Target, the hydroxyphenylacetyl-CoA thioesterase PaaI from Gammaproteobacteria: MQTSTQTQQALAEACVNTLYQRDVASQDLGMKLISIAPGQVVMEMKITEKMLNGHKICHGGYIFALADSTFAFASNSENFSSVATDCMIDYVKPGKLNDLLTARAKQIDQGKRVGYYDVSITNQEGVKVAHFRGKSYRLGGAILDEDGESK

Starting minibinder, 67 residues: DERRSPSALLIVLRGRRTVIVIVFAERGEHSLFFVGRFRRSPDPAADERRAERIGEAALERFLEENR

Structure prediction before any mutation:
Amino acid sequence: MQTSTQTQQALAEACVNTLYQRDVASQDLGMKLISIAPGQVVMEMKITEKMLNGHKICHGGYIFALADSTFAFASNSENFSSVATDCMIDYVKPGKLNDLLTARAKQIDQGKRVGYYDVSITNQEGVKVAHFRGKSYRLGGAILDEDGESK
Amino acid sequence: DERRSPSALLIVLRGRRTVIVIVFAERGEHSLFFVGRFRRSPDPAADERRAERIGEAALERFLEENR
């Protein structure tokens, strides 16, 4: 007998992998899916030379992109098509060339339409590089089609 | 509230010295791209609230001007 937790996990994996497979931007930046759970996604990204600004640290835009993608996958992981309405990132310490950044998104609260997510970004030494907060809005549709079952 | 679908996106970038507030919004044929800036304080929650106020004011003005 399959529990509802196992069903929700399988759904999260299907939703996030479907979105990731067609997310050329995230793949092009070298973002990798590390783990998937309902409302929780972990991704990593290596800082490469093309991402450095004039001071030879990672441009904040790339750190934002990592956080934003991780948030987007987490907020769509329960098969409610969702978009962002508010994003905040707090840059804590610089990202440096060859750092391996790990972004960990976690659902903090989810109402009927509006959800709140935190994304913590650390480097390979566990040092906090940035913290992101996102607010999502459920559009009313699903990500995955159903085979003959009610929608 | 009359607004059920999101029509705007607020982005807050809290850098080392500067907080940047960005609002994208669309209404009909009109678009808003707003950028605001203010000095970072020691309090992240206060900066977030200030950024939200700045962004909300910009959005309200845009919506008022394009009724």
């Amino acid at each position: 007998m399959q529990t509802s937790t196992q069903t929700q996990q399988a759904l999260a994996e299907a939703c996030v992998n479907t979105l990731y497979q067609r997310d050329v931007a995230s793949q092009d930046l070298g973002m990798k899916l590390i783990s998937i759970a309902p409302g929780q996604v972990v991704m990593e990204m290596k800082i490469t030379e093309k991402m450095l600004n004039g001071h030879k640290i990672c441009h904040g835009g790339y750190i934002f992109a990592l956080a934003d993608s991780t948030f987007a996958f987490a907020s769509n992981s329960e098969n409610f098509s969702s978009v962002a309405t508010d994003c905040m990132i707090d840059y804590v310490k610089p990202g440096k060339l060859n750092d391996l950044l790990t972004a960990r998104a976690k659902q903090i609260d989810q109402g009927k339409r509006v959800g709140y997510y935190d994304v913590s970004i650390t480097n390979q030494e566990g040092v906090k590089v940035a913290h992101f907060r996102g607010k999502s809005y459920r559009l009313g549709g699903a990500i995955l089609d159903e085979d003959g079952e009610s929608k | 509230d009359e607004r059920r679908s999101p029509s705007a996106l607020l982005i807050v970038l809290r850098g080392r010295r500067t907080v940047i507030v960005i609002v994208f919004a669309e209404r009909g044929e009109h678009s808003l791209f707003f950028v605001g800036r203010f000095r970072r304080s020691p309090d992240p929650a206060a900066d977030e609230r200030r950024a939200e106020r700045i962004g909300e004011a910009a959005l309200e003005r845009f919506l008022e001007e394009n009724r």

The site is an exposed strand of the target, running from Val83 to Tyr91, with Phe64, Arg133 and Tyr137 nearby. The binder lays its first strand alongside, pairing backbones through Leu10, Val12 and Arg14, while its helix reaches target Met88 and Arg133.

All structures and outcomes here come from computation, not measurement. Every mutation is in the binder, and each variant is compared with the template, the best design so far.

## Variant 1

What Arg4 to Glu, Pro6 to Trp, Ala8 to Ser and Ile11 to Phe produce is weaker predicted binding. In the template, Pro6 rests against target Thr85, Tyr137 and Leu139, and Ile11 against Phe64. Aromatic rings may be too bulky there, but the variant has no reliable pose to inspect.

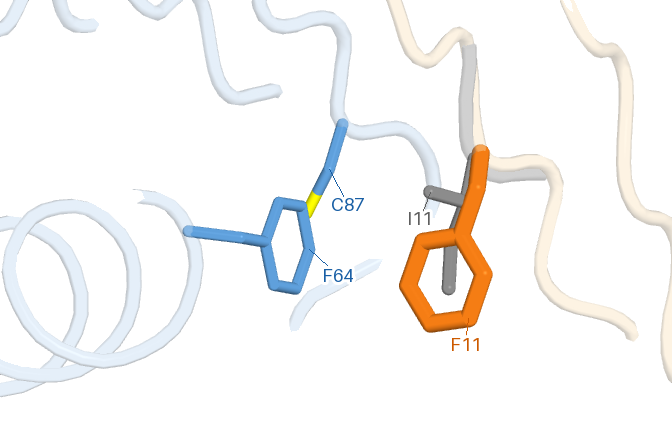
Ile11 to Phe on the template's pose near target Phe64 and Cys87, with the old side chain gray, the new one orange and target residues blue. These views use one predicted model apiece and draw its polar contacts as dashes; the description keeps to bonds found in a majority of the models.

## Variant 2

Four changes are made: Arg4 to Lys, Leu9 to Ile, Leu10 to Phe and Val12 to Lys. The predicted outcome is a decline, with no dependable placement. Val12 lies against target Met88, a greasy neighbor that probably suits a charged lysine poorly.

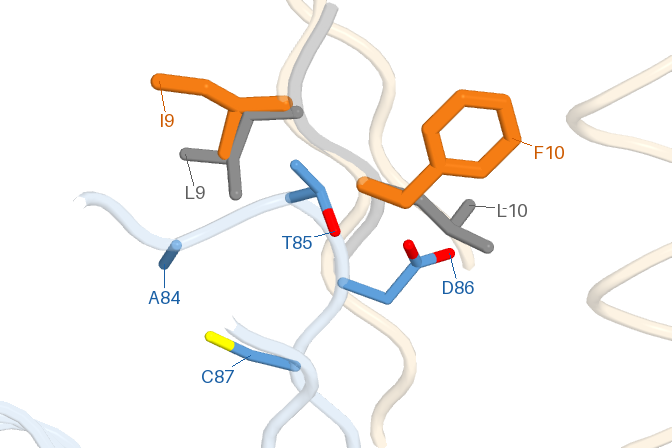
Leu9 to Ile and Leu10 to Phe on the template's pose, beside target Ala84 to Cys87.

## Variant 3

With Leu9 to Val, Leu10 to Ile, Leu13 to Val and Glu48 to Asp, predicted binding goes down and the pose becomes uncertain. Though conservative, three of these mutations shorten a side chain. Leu13 reaches target Phe64 and Ile89, and Glu48 forms a salt bridge with Arg133, so lost reach may matter.

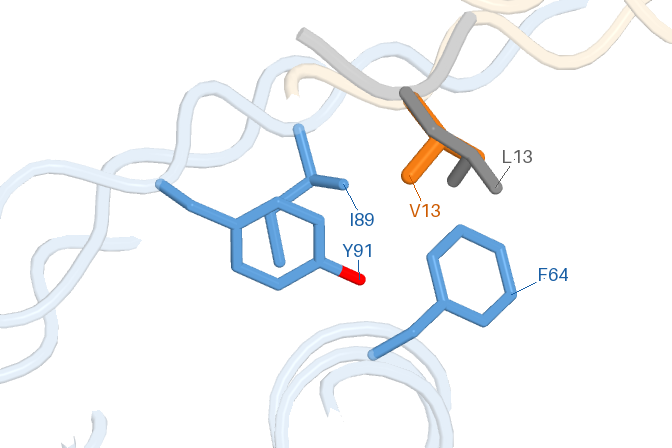
Leu13 to Val on the template's pose, near target Phe64, Ile89 and Tyr91.

## Variant 4

The combination of Leu13 to Ile, Arg40 to His and Glu48 to Ser is computed to be unfavorable for binding. No convincing complex emerges. The template has salt bridges from Arg40 to target Asp90 and from Glu48 to target Arg133, which mostly neutral histidine and uncharged serine are unlikely to replace.

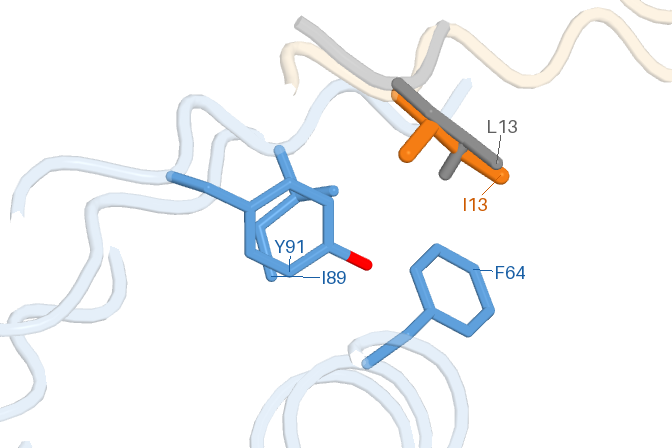
Leu13 to Ile on the template's pose, with target Phe64, Ile89 and Tyr91.

## Variant 5

Once Ala8 to Asp, Leu10 to Met, Leu13 to Tyr and Arg14 to Phe are introduced, the modelled interaction weakens and loses its defined pose. Arg14 both leans on target Met88 and pairs with the charge of Asp90. Phenylalanine could supply only the packing.

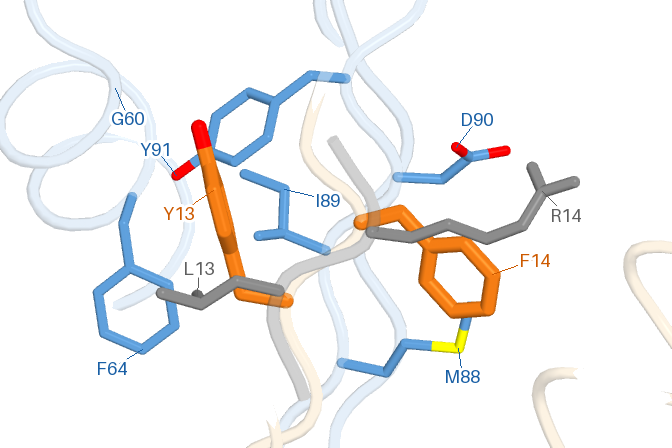
Arg14 to Phe and Leu13 to Tyr on the template's pose, near target Phe64 and Met88 to Tyr91.

## Variant 6

Arg4 to Tyr, Val12 to Asn, Arg14 to Asp and Gly15 to Arg yield weaker predicted binding, without a trustworthy structure. Aspartate at position 14 would face the like charge of target Asp90, and asparagine would put a polar group against Met88. Either could contribute.

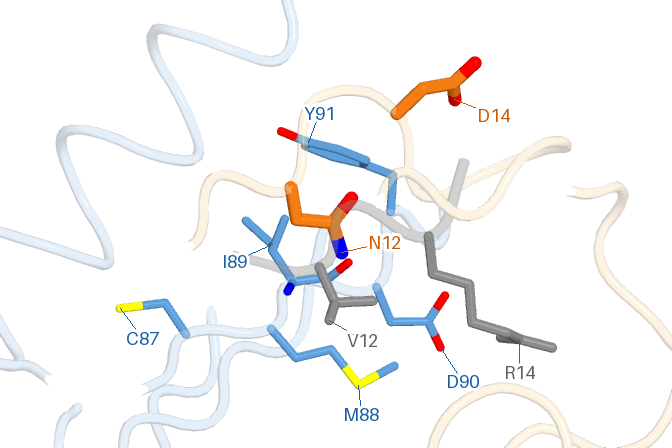
Arg14 to Asp and Val12 to Asn on the template's pose, along target Cys87 to Tyr91.

## Variant 7

The binder receives Pro6 to Phe, Leu9 to Ile, Leu10 to Ile and Arg40 to Tyr. The expected outcome is a decline, and its position is unresolved. Isoleucine branches closer to the backbone than leucine, which might disturb packing on target Ala84, Thr85 and Asp86. Tyrosine also lacks the charge Arg40 offers Asp90.

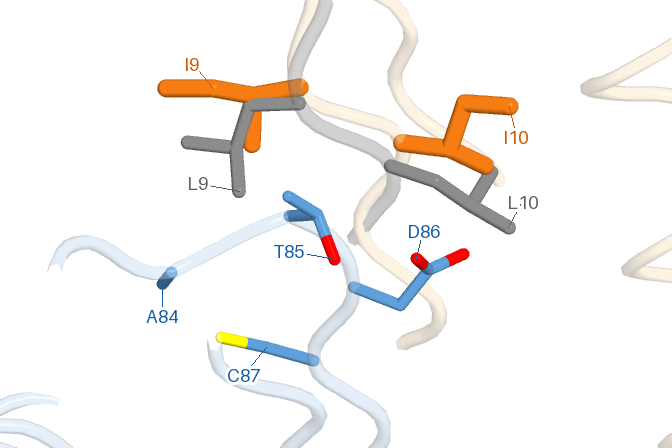
Leu9 to Ile and Leu10 to Ile on the template's pose, beside target Ala84 to Cys87.

## Variant 8

With Leu9 to Gly, Ile11 to Leu, Leu13 to Gln and Arg40 to Pro, predicted binding falls and no clear pose remains. Glycine removes the side chain covering target Ala84 and Thr85, while glutamine brings polarity to Phe64 and Ile89. Both plausibly erode the strand's hydrophobic face.

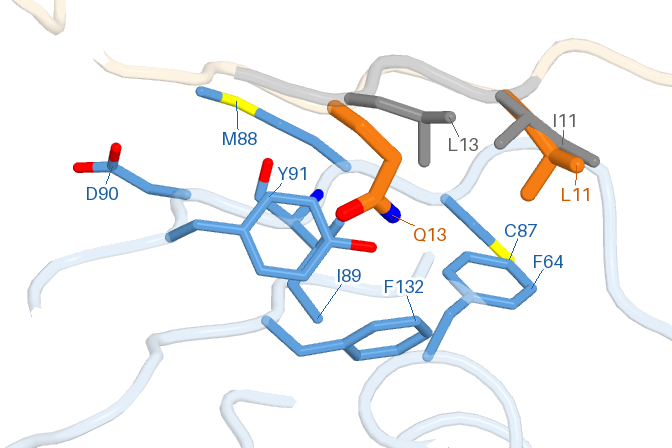
Leu13 to Gln and Ile11 to Leu on the template's pose, near target Phe64, Ile89 and Tyr91.

## Variant 9

The combination of Arg4 to Gln, Pro44 to Tyr and Glu52 to Arg is computed to be favorable for binding. Pro44 only grazed target Met88 and Asp90, whereas tyrosine lies against both and hydrogen-bonds to Arg133. Position 52, previously without steady contact, gains a salt bridge to target Asp86. Position 4 trades a backbone hydrogen bond with target Tyr137 for a hydrogen bond with Arg113.

The added helix contacts may explain the gain, though the three mutations share the credit. This becomes the template.

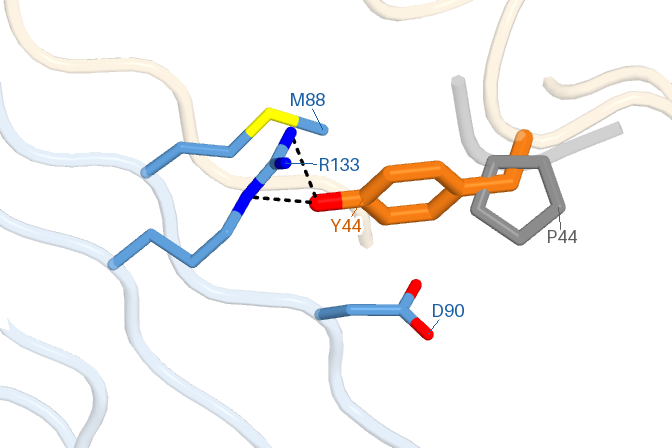
Pro44 to Tyr with target Met88, Asp90 and Arg133.

## Variant 10

Once Gln4 to Pro, Leu9 to Arg, Val12 to Ala and Glu48 to Lys are introduced, the modelled interaction weakens sharply, leaving no credible pose. Lysine would confront target Arg133 with a positive charge where glutamate formed a salt bridge, and alanine offers Met88 less surface than valine.

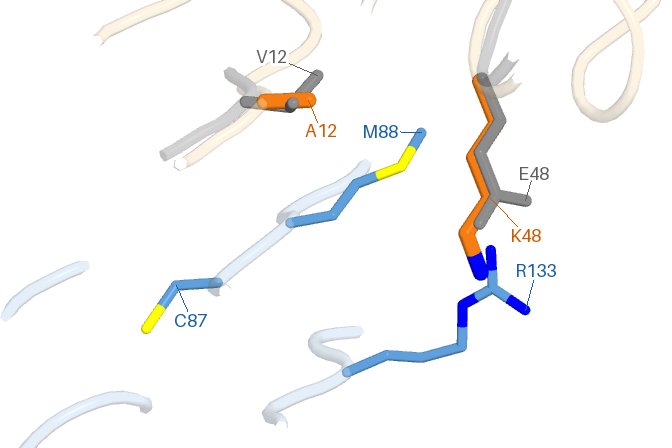
Val12 to Ala and Glu48 to Lys on the template's pose, near target Cys87, Met88 and Arg133.

## Variant 11

What Arg16 to Phe produces is much tighter predicted binding. The arginine, in the loop after the binder's first strand, had no lasting contact. Phenylalanine settles against target Tyr91, Val92, Lys93 and Pro94.

Rings and hydrocarbon chains, including the stem of a lysine, suit an aromatic partner, so newly buried nonpolar surface is the likely reason. The gain belongs to this one mutation, which joins the template.

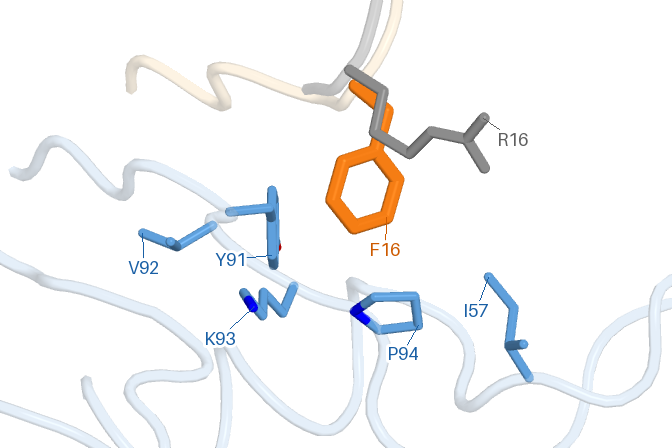
Arg16 to Phe with target Ile57 and Tyr91 to Pro94.

## Variant 12

Four changes are made: Arg3 to Ile, Ala8 to Leu, Leu10 to Arg and Arg14 to Thr. The predicted outcome is a steep decline, and the binder cannot be placed reliably. Threonine is short and uncharged, so it cannot reproduce the salt bridge from Arg14 to target Asp90, although the other mutations may also hurt.

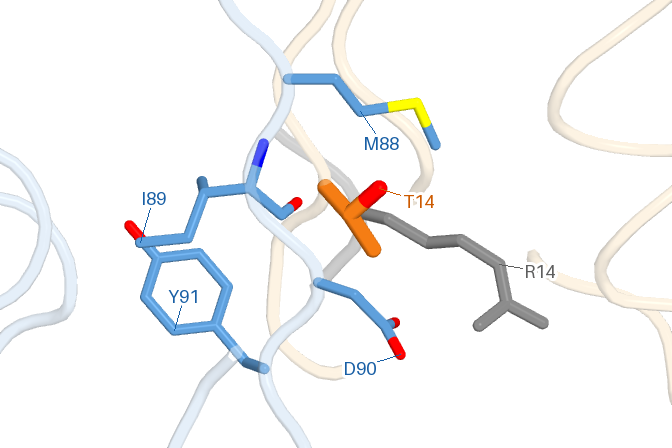
Arg14 to Thr on the template's pose, along target Met88 to Tyr91.

## Variant 13

With Val12 to Ile, predicted binding stays about the same. Isoleucine keeps the backbone hydrogen bonds to target Cys87 and Ile89 and still touches Met88. Both residues are branched, hydrophobic strand formers, and the extra carbon finds no new partner. The template keeps valine.

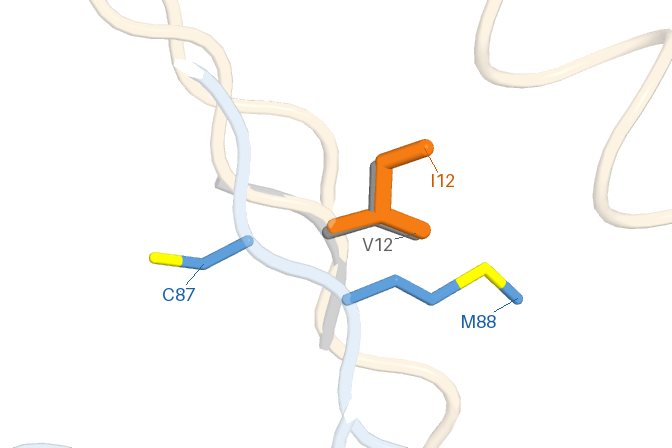
Val12 to Ile with target Cys87 and Met88.

## Variant 14

The combination of Val12 to Ile, Leu13 to Met, Ser31 to Glu and Glu60 to Arg is computed to be favorable for binding. Ile12 retains valine's contacts, and Met13 meets target Phe64 and Ile89 as leucine did. Positions 31 and 60 have no steady target contact before or after, and binder Leu10 stops packing against Asp86.

Flexible methionine might fit better, but the contacts do not explain the gain. All four mutations enter the template.

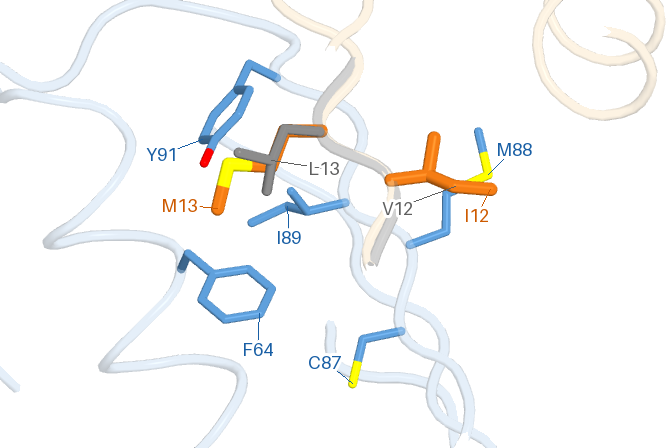
Val12 to Ile and Leu13 to Met with target Phe64, Cys87, Met88, Ile89 and Tyr91.

## Variant 15

Once Gln4 to Arg, Ile12 to Gly, Phe16 to Arg and Tyr44 to Pro are introduced, the modelled interaction weakens greatly and the pose is in doubt. Reverting position 16 removes the ring lying on target Tyr91 to Pro94. Losing Ile12 and Tyr44 also takes two partners from Met88, and glycine may loosen the strand.

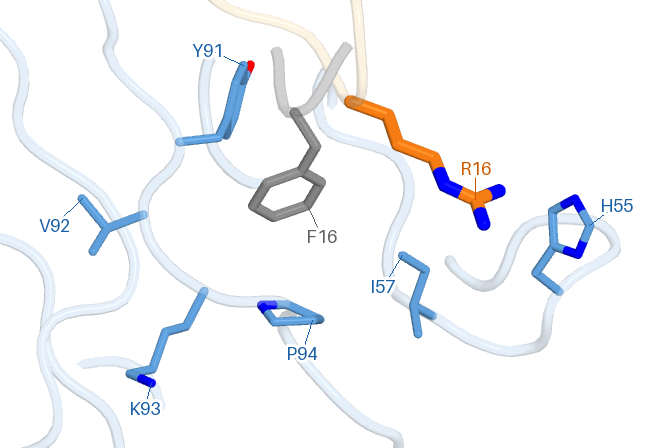
Phe16 to Arg on the template's pose, near target His55, Ile57 and Tyr91 to Pro94.

## Variant 16

What Tyr44 to Asn produces is weaker predicted binding. Tyrosine covered target Met88 and Asp90 and hydrogen-bonded to Arg133, but asparagine holds no steady contact. Binder Arg40 also loses its salt bridge to Asp90. Asparagine, like the original proline, seems too short to span the gap, so the template keeps tyrosine.

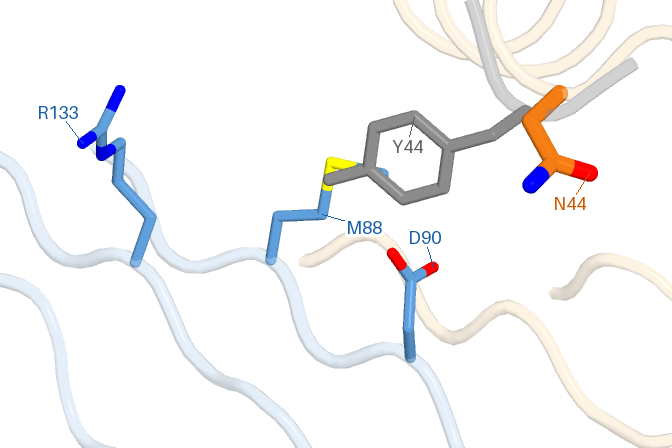
Tyr44 to Asn with target Met88, Asp90 and Arg133.

## What the target wants

The best design is variant 14, with a confidently modelled interface and far better predicted binding than the start: DERQSPSALLIIMRGFRTVIVIVFAERGEHELFFVGRFRRSPDYAADERRARRIGEAALRRFLEENR

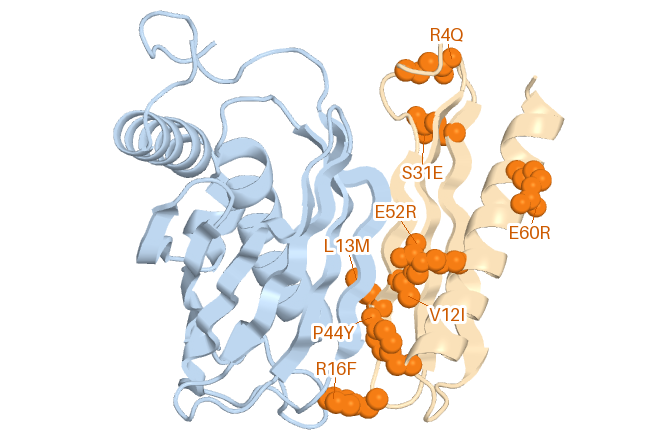
The final complex, with the target pale blue, the binder pale orange and side chains that differ from the start as orange spheres.

The predictions favor a binder strand whose positions 10, 12 and 14 pair backbones with target Thr85 to Tyr91. Nonpolar side chains line it: Leu9 on target Ala84 and Thr85, Ile11 and Met13 on Phe64, and valine or isoleucine at 12 on Met88. Just before it, Pro6 rests on target Val83, Thr85 and Tyr137.

The clearest preferences are for aromatic rings: Phe16 against target Tyr91 to Pro94, and Tyr44 over Met88, within reach of Arg133. Complementary charges complete the interface, with binder Arg14 and Arg40 meeting target Asp90, Glu48 meeting Arg133, and Arg52 meeting Asp86, though it also sits near the like charge of Arg133.

The predictions argue against a short side chain at 44 or arginine at 16. Tiny or polar residues at the strand's hydrophobic contacts, and lost or reversed charges at 14, 40 and 48, also look unwise, though they appear only alongside other mutations.